The target was At5g61220, from Brassicaceae.

Target sequence: MVSSSEVLSLCRALLRAGRQFPDYNIREYSKRRTLDGFRMNKNLTDPSKVTEAYAEAKKQLFVAERVLKVYLAYPPKTKNIMEVKLQ

Starting minibinder sequence: DSSEFLYFLRFIKRVIFRLEEYIEELAGSESKKDKKLYKKIVADLEVLRKDFEDLVGKYYSGSYFFFFNN

Predicted complex (target, then binder):
Amino acid sequence: MVSSSEVLSLCRALLRAGRQFPDYNIREYSKRRTLDGFRMNKNLTDPSKVTEAYAEAKKQLFVAERVLKVYLAYPPKTKNIMEVKLQ
Amino acid sequence: DSSEFLYFLRFIKRVIFRLEEYIEELAGSESKKDKKLYKKIVADLEVLRKDFEDLVGKYYSGSYFFFFNN
């Protein structure tokens, strides 16, 4: 059974991962979805539904962290407009 | 909304494209270091392609979970 502290810890991890994306739209989207998702899950009373939601959110965290790790290791050749600066 | 999720999908595709470019840059190198890096990048690419396909599937199925769904 998933505890309240495990859910809170996952929420914090998702927010931390979401803040690392270079794109503003992705950062704001991820923040909103994470908070909305945890607010909705606070209303769940069925332990099996909570466990399922937690497992899916954990998969999403792993995807986010994996994508970020690869992005940081192999950044695009063309930098975003804010990094390139007009010459 | 669904357009915001597409931003994330496009970001992943960009990362995938970068890895594909890197594989081509490393192809044919006789360097032991480059051959090791090539294998690592191929492995990372395979995982990210699966991640991408899974997320596309969730998008079209209408699955609404925390981070990446509508």
């Amino acid at each position: 059974m998933v505890s309240s502290s495990e859910v809170l810890s996952l929420c914090r991890a998702l927010l931390r991962a979401g803040r690392q994306f270079p794109d503003y739209n992705i950062r704001e989207y991820s923040k909103r979805r994470t908070l909305d998702g945890f607010r909705m899950n606070k209303n769940l009373t069925d332990p099996s539904k909570v466990t399922e939601a937690y497992a899916e959110a954990k998969k999403q965290l792993f995807v986010a962290e994996r994508v970020l790790k690869v992005y940081l290791a192999y950044p695009p050749k063309t930098k975003n407009i804010m990094e390139v600066k007009l010459q | 909304d669904s357009s915001e999720f597409l931003y994330f999908l496009r970001f992943i595709k960009r990362v995938i494209f970068r890895l594909e470019e890197y594989i081509e840059e490393l192809a044919g190198s006789e360097s032991k270091k480059d051959k090791k890096l090539y294998k690592k990048i191929v492995a990372d690419l395979e995982v990210l392609r699966k991640d991408f396909e899974d997320l596309v599937g969730k998008y079209y199925s209408g699955s609404y979970f925390f981070f990446f769904n509508n």

All structures and binding outcomes here were predicted from computer models of the interface, not measured.

The first mutant, Y7T/D51S, came out behind the starting design in the prediction. On the binder's first helix, Y7 had packed against target N25, whereas threonine met I26. On the second helix, serine kept D51's contact with target V63 but lost its salt bridge to R66. Losing that charge pair may have mattered, though the two mutations were not separated.

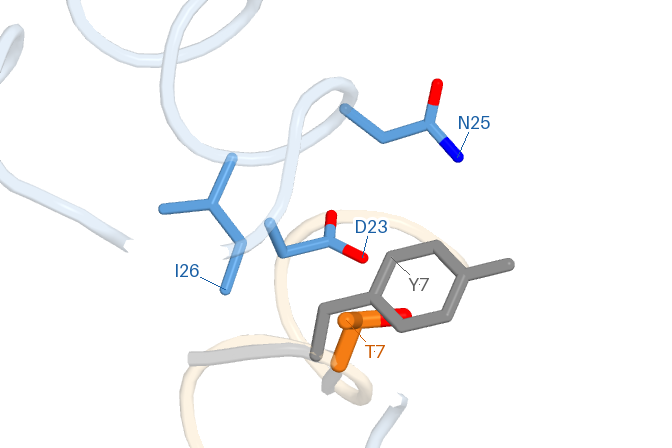
Y7T near target D23, N25 and I26, with the old side chain gray, the new one orange and target residues blue. In every panel, a dashed line is a polar contact in that particular model; only those that persist from model to model count as bonds in the text.

I12V/L48A ranked about level with the starting design, which remained the parent. Valine preserved the first helix's contact with target V67, while alanine on the second helix gave up leucine's packing against V67 and V70. This hydrophobic contact apparently tolerated some trimming.

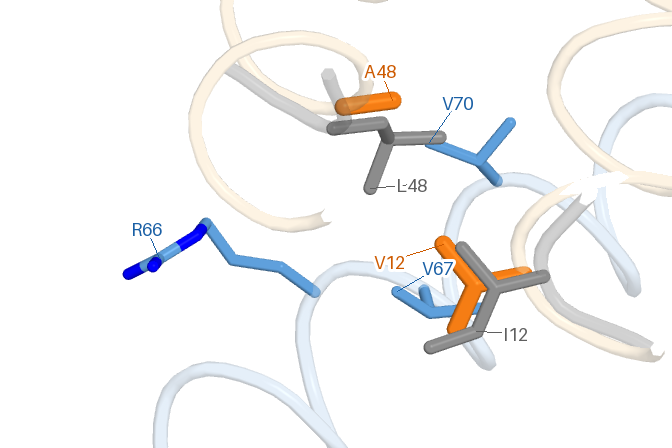
L48A and I12V beside target R66, V67 and V70.

F67M, in the binder's C-terminal tail, was computed to be neutral. Phenylalanine had rested against target L14, S30 and A64. Methionine lost that packing but retained a backbone hydrogen bond to Q60, so the ring seemed dispensable.

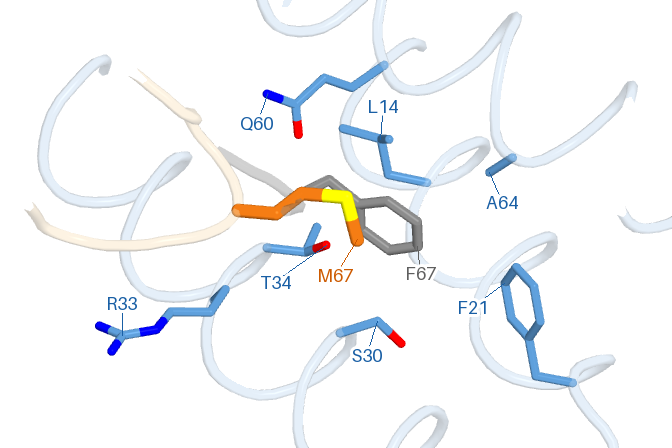
F67M with target L14, S30, Q60 and A64.

F67K was predicted to destabilize the complex. Lysine held no lasting contact with the target, losing both the packing and the bond to Q60. Since methionine was tolerated, a charge probably suited this largely nonpolar site poorly.

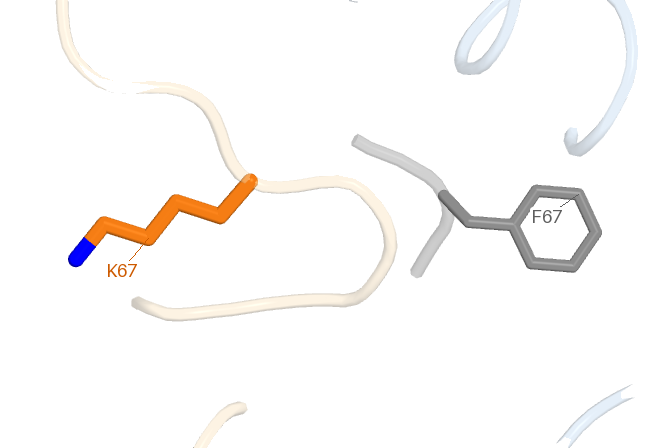
F67K, with the old binder overlaid on the new pose and no target residue close enough to draw.

The neighboring tail mutation F66M left the ranking essentially unchanged. Phenylalanine had only grazed the target, while methionine packed against its I26, Y29 and S30 and made a backbone hydrogen bond to Y29. The added contacts brought no predicted gain.

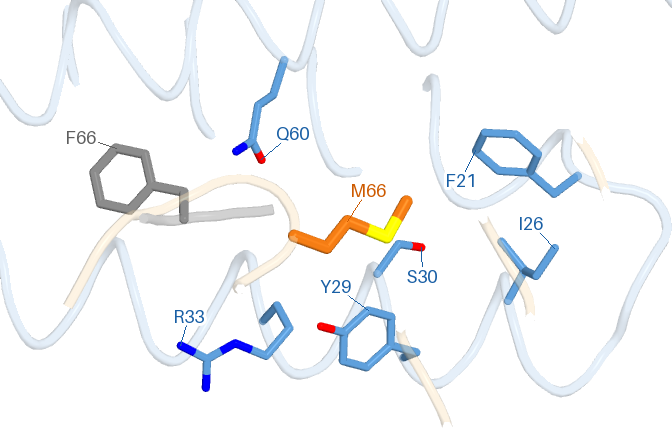
F66M near target I26, Y29 and S30, with the old binder overlaid on the new pose.

R18E/D44E was computed to be unfavorable. From the first helix, R18 had lain along target Y74 through K77 and hydrogen-bonded to the backbone of P75, despite the like charge of K77. Glutamate, shorter and unable to donate that bond, kept only P76. On the second helix, D44E traded packing against target V70 for a glancing contact with K69.

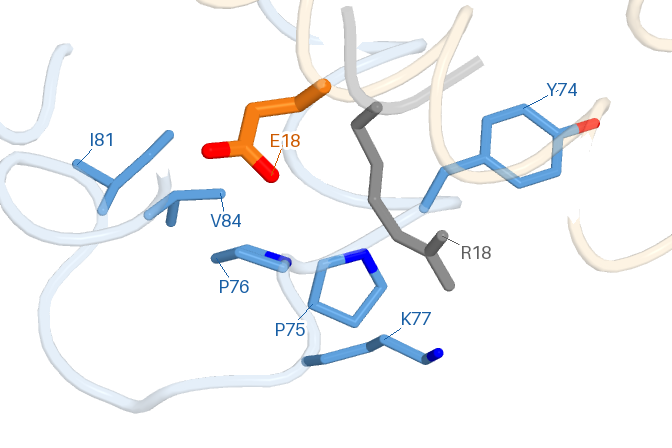
R18E beside target Y74, P75, P76 and K77.

K40I/D44E came out even with the parent. On the second helix, isoleucine lost K40's faint contact with target Y74, and E44 only brushed K69 and V70. That D44E was tolerated here suggested R18E had caused the previous setback.

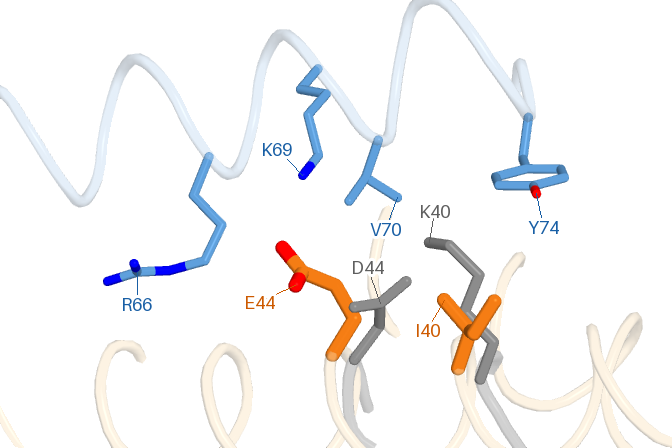
D44E and K40I near target R66, K69, V70 and Y74.

F8Y/K40E came out ahead in the prediction and became the parent. Tyrosine on the first helix packed against target F21 and I26 just as phenylalanine had, and E40 made no steady contact. Elsewhere, binder Y7 gained target I81 and M82, and binder L9 gained L86, while F67 lost its bond to Q60. Closer engagement of the target's C-terminal region may have helped, but neither mutation could be credited alone.

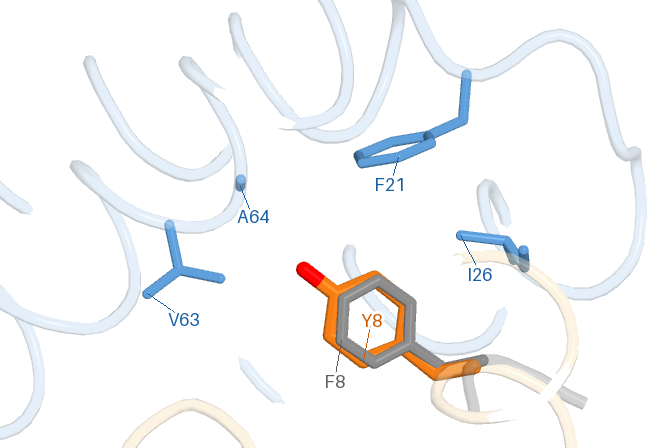
F8Y with target F21, I26, V63 and A64.

K13S/F66I ranked far lower than this new parent. Serine on the first helix lost K13's packing against target V84, and binder contacts with I81 and L86 also disappeared. Isoleucine in the tail packed against target Y29 and R33, where phenylalanine had only skimmed R33. Either the shortened side chain at 13 or the β-branch at 66 could have been responsible.

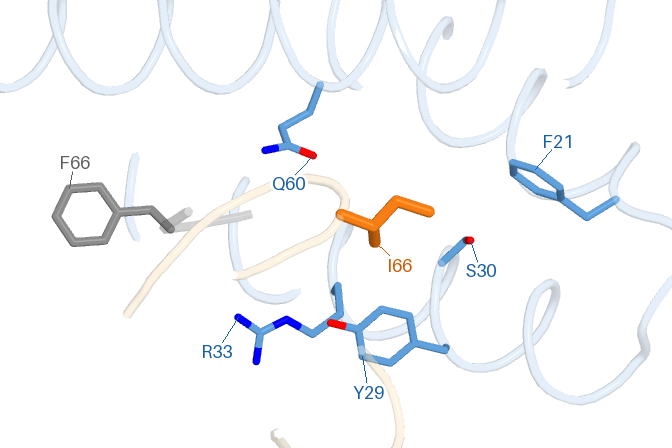
F66I near target Y29, S30 and R33, with the old binder overlaid on the new pose.

F5L/F66M fell far behind in the prediction. F5, early in the first helix, had lightly touched target Y29, and F66 had lightly touched R33. The mutant could not be placed reliably on the target. Because F66M had been neutral in the earlier parent, suspicion fell on F5L.

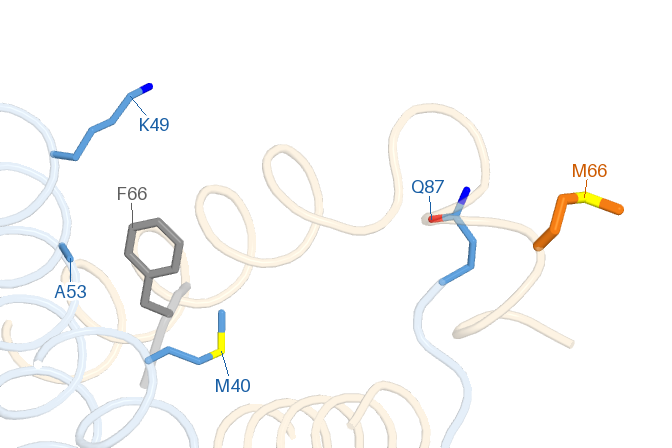
F66M, with the mutant overlaid on the parent's pose and target M40, K49, A53 and Q87 drawn.

L19V/N70K ranked lower. L19, on the first helix, had spanned target V70 and Y74, but the shorter valine reached only Y74. At the tail's tip, lysine gained a contact with target M40 where asparagine had had none. Thinner hydrophobic packing at 19 was a plausible, unisolated cause.

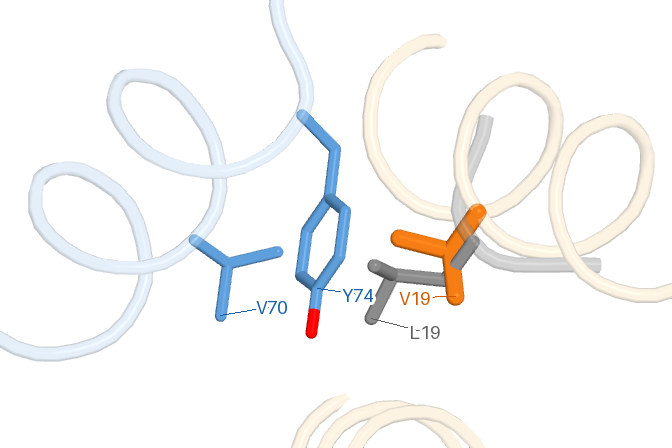
L19V beside target V70 and Y74.

F5V was predicted to destabilize the complex severely. Phenylalanine's light contact with target Y29 gave way to a model with no dependable binding position. So slight a contact hardly explained the loss, and the ring may also have supported the binder's own structure.

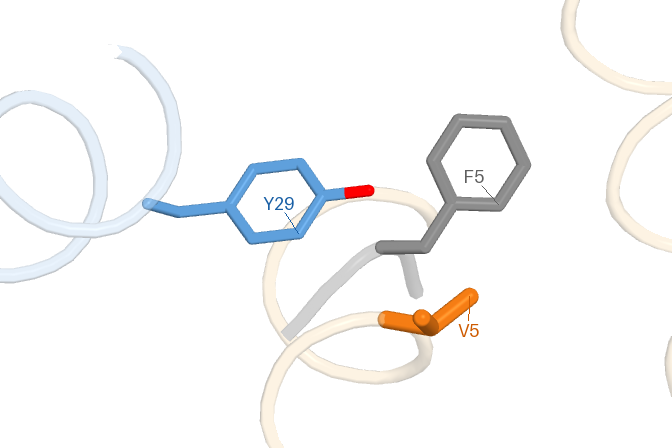
F5V next to target Y29.

D51L/L55A was computed to be strongly unfavorable. On the second helix, D51 had packed against target V63 and paired with R66, while L55 had grazed Q60 and V63. The mutant's placement was too uncertain to read contacts from. Leucine cannot form a salt bridge, and both mutants lacking D51 fared worse, although each carried another mutation.

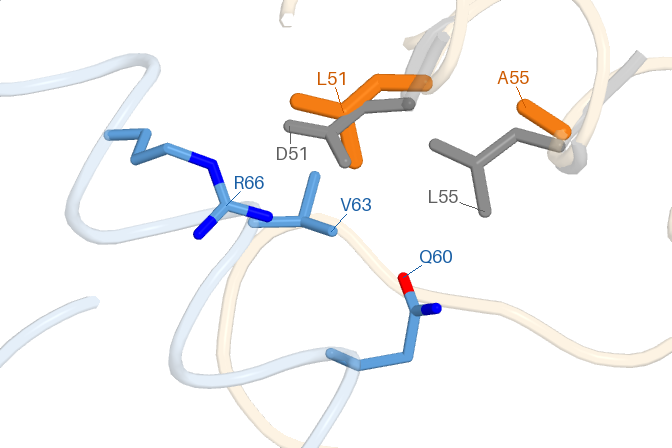
D51L and L55A near target Q60, V63 and R66, with the mutant overlaid on the parent's pose.

V15W/N70S came out far behind in the prediction. Valine on the first helix had fitted against target V70 and Y71, whereas tryptophan met V67 and Y71. Neither residue at binder position 70 made a steady contact, so the likelier cause was a bulky indole crowding a site suited to a small side chain.

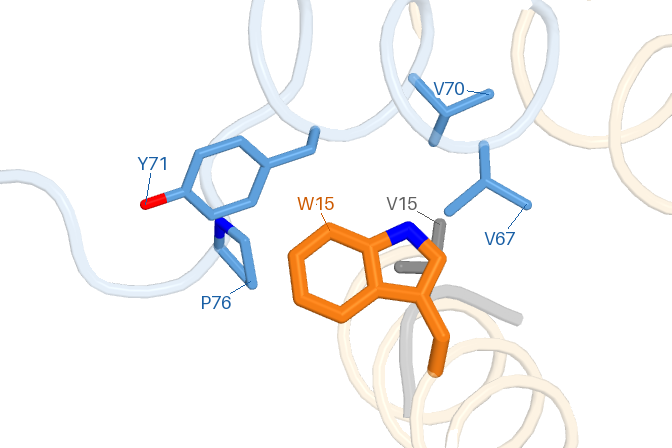
V15W among target V67, V70, Y71 and P76.

F66L was predicted to stabilize the complex and was carried forward. Where phenylalanine had skimmed target R33, leucine packed against Y29, S30 and R33 and formed a backbone hydrogen bond to R33. Its particular shape probably seated the tail well, since methionine had added contacts without benefit. The gain came despite lost contacts with target I81, M82 and L86, so those were not essential.

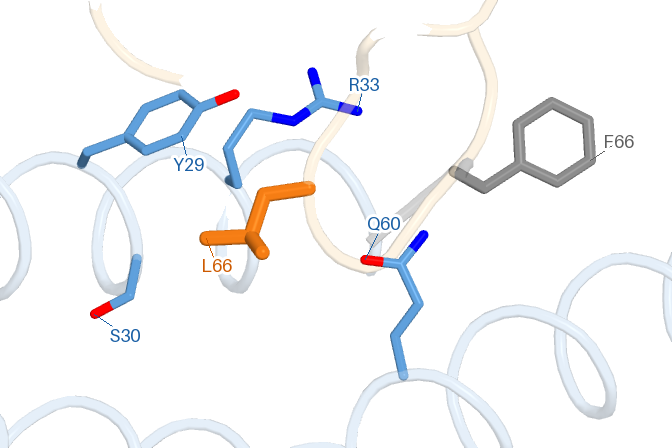
F66L with target Y29, S30 and R33, the old binder overlaid on the new pose.

F5L, now on its own, ranked far lower. In this parent F5 packed against target Y29, which leucine scarcely reached. Binder D44 also lost target V70, and L66 lost its bond to R33. The ring seemed to help position the binder well beyond its own contact.

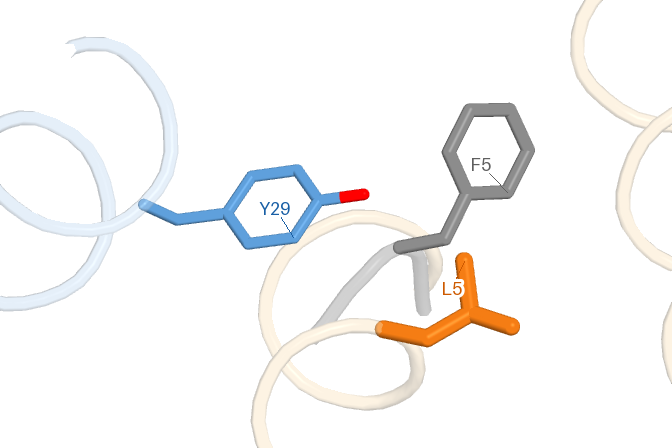
F5L next to target Y29.

R14Q/N69P ranked higher and was kept. R14, on the first helix, had made no steady contact, but glutamine packed against target P76 and V84 and hydrogen-bonded to the backbone of T78. In the tail, N69 had brushed target R33 and E56, whereas proline packed against A53 and E56. Binder Y7 regained I81 and M82, and R10 bonded to the target's V84 backbone. Removing a positive charge near a lysine-rich loop and stiffening the tail could each have helped.

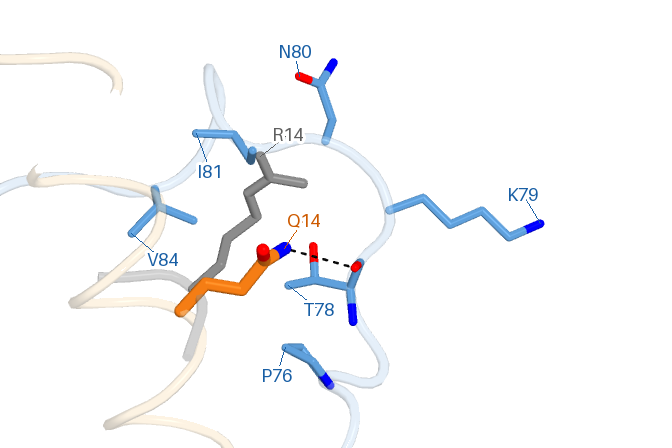
R14Q beside target P76, T78 and V84.

That mutant was the best overall. It carried F8Y/R14Q/K40E/F66L/N69P, ranked far higher than the starting design and had a confidently predicted interface.

Final sequence: DSSEFLYYLRFIKQVIFRLEEYIEELAGSESKKDKKLYKEIVADLEVLRKDFEDLVGKYYSGSYFLFFPN

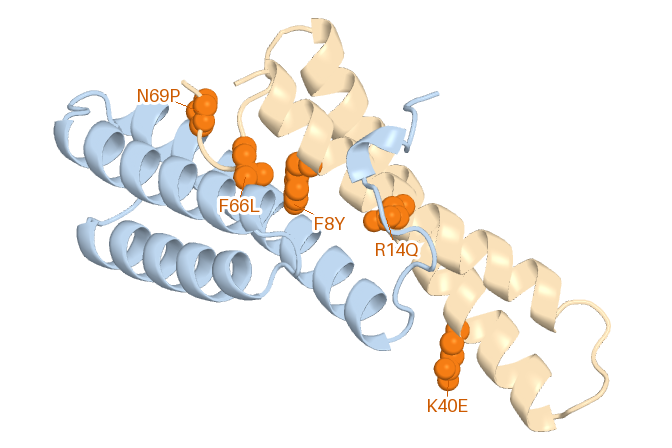
The final complex, with the target pale blue, the binder pale orange and the mutated side chains as orange spheres.

For this target, the predictions favored a hydrophobic first-helix face. Binder Y8 and F11 covered target F21 and I26, while the small V15 and longer L19 met V70, Y71 and Y74. The clearest requirement was phenylalanine at binder position 5, near target Y29. Polar side chains suited the edges, with binder Q14 and R18 bonding to the backbone of the target's loop and D51 pairing with target R66. The tail did best with leucine at 66, a nonpolar residue at 67 and, in combination with Q14, proline at 69.

The predictions argued against smaller aliphatic residues at binder position 5 and lysine at 67. Less certainly, because these came in pairs, they disfavored bulk at 15, an acid at 18, shortening 13 or 19, and removing the acid at 51.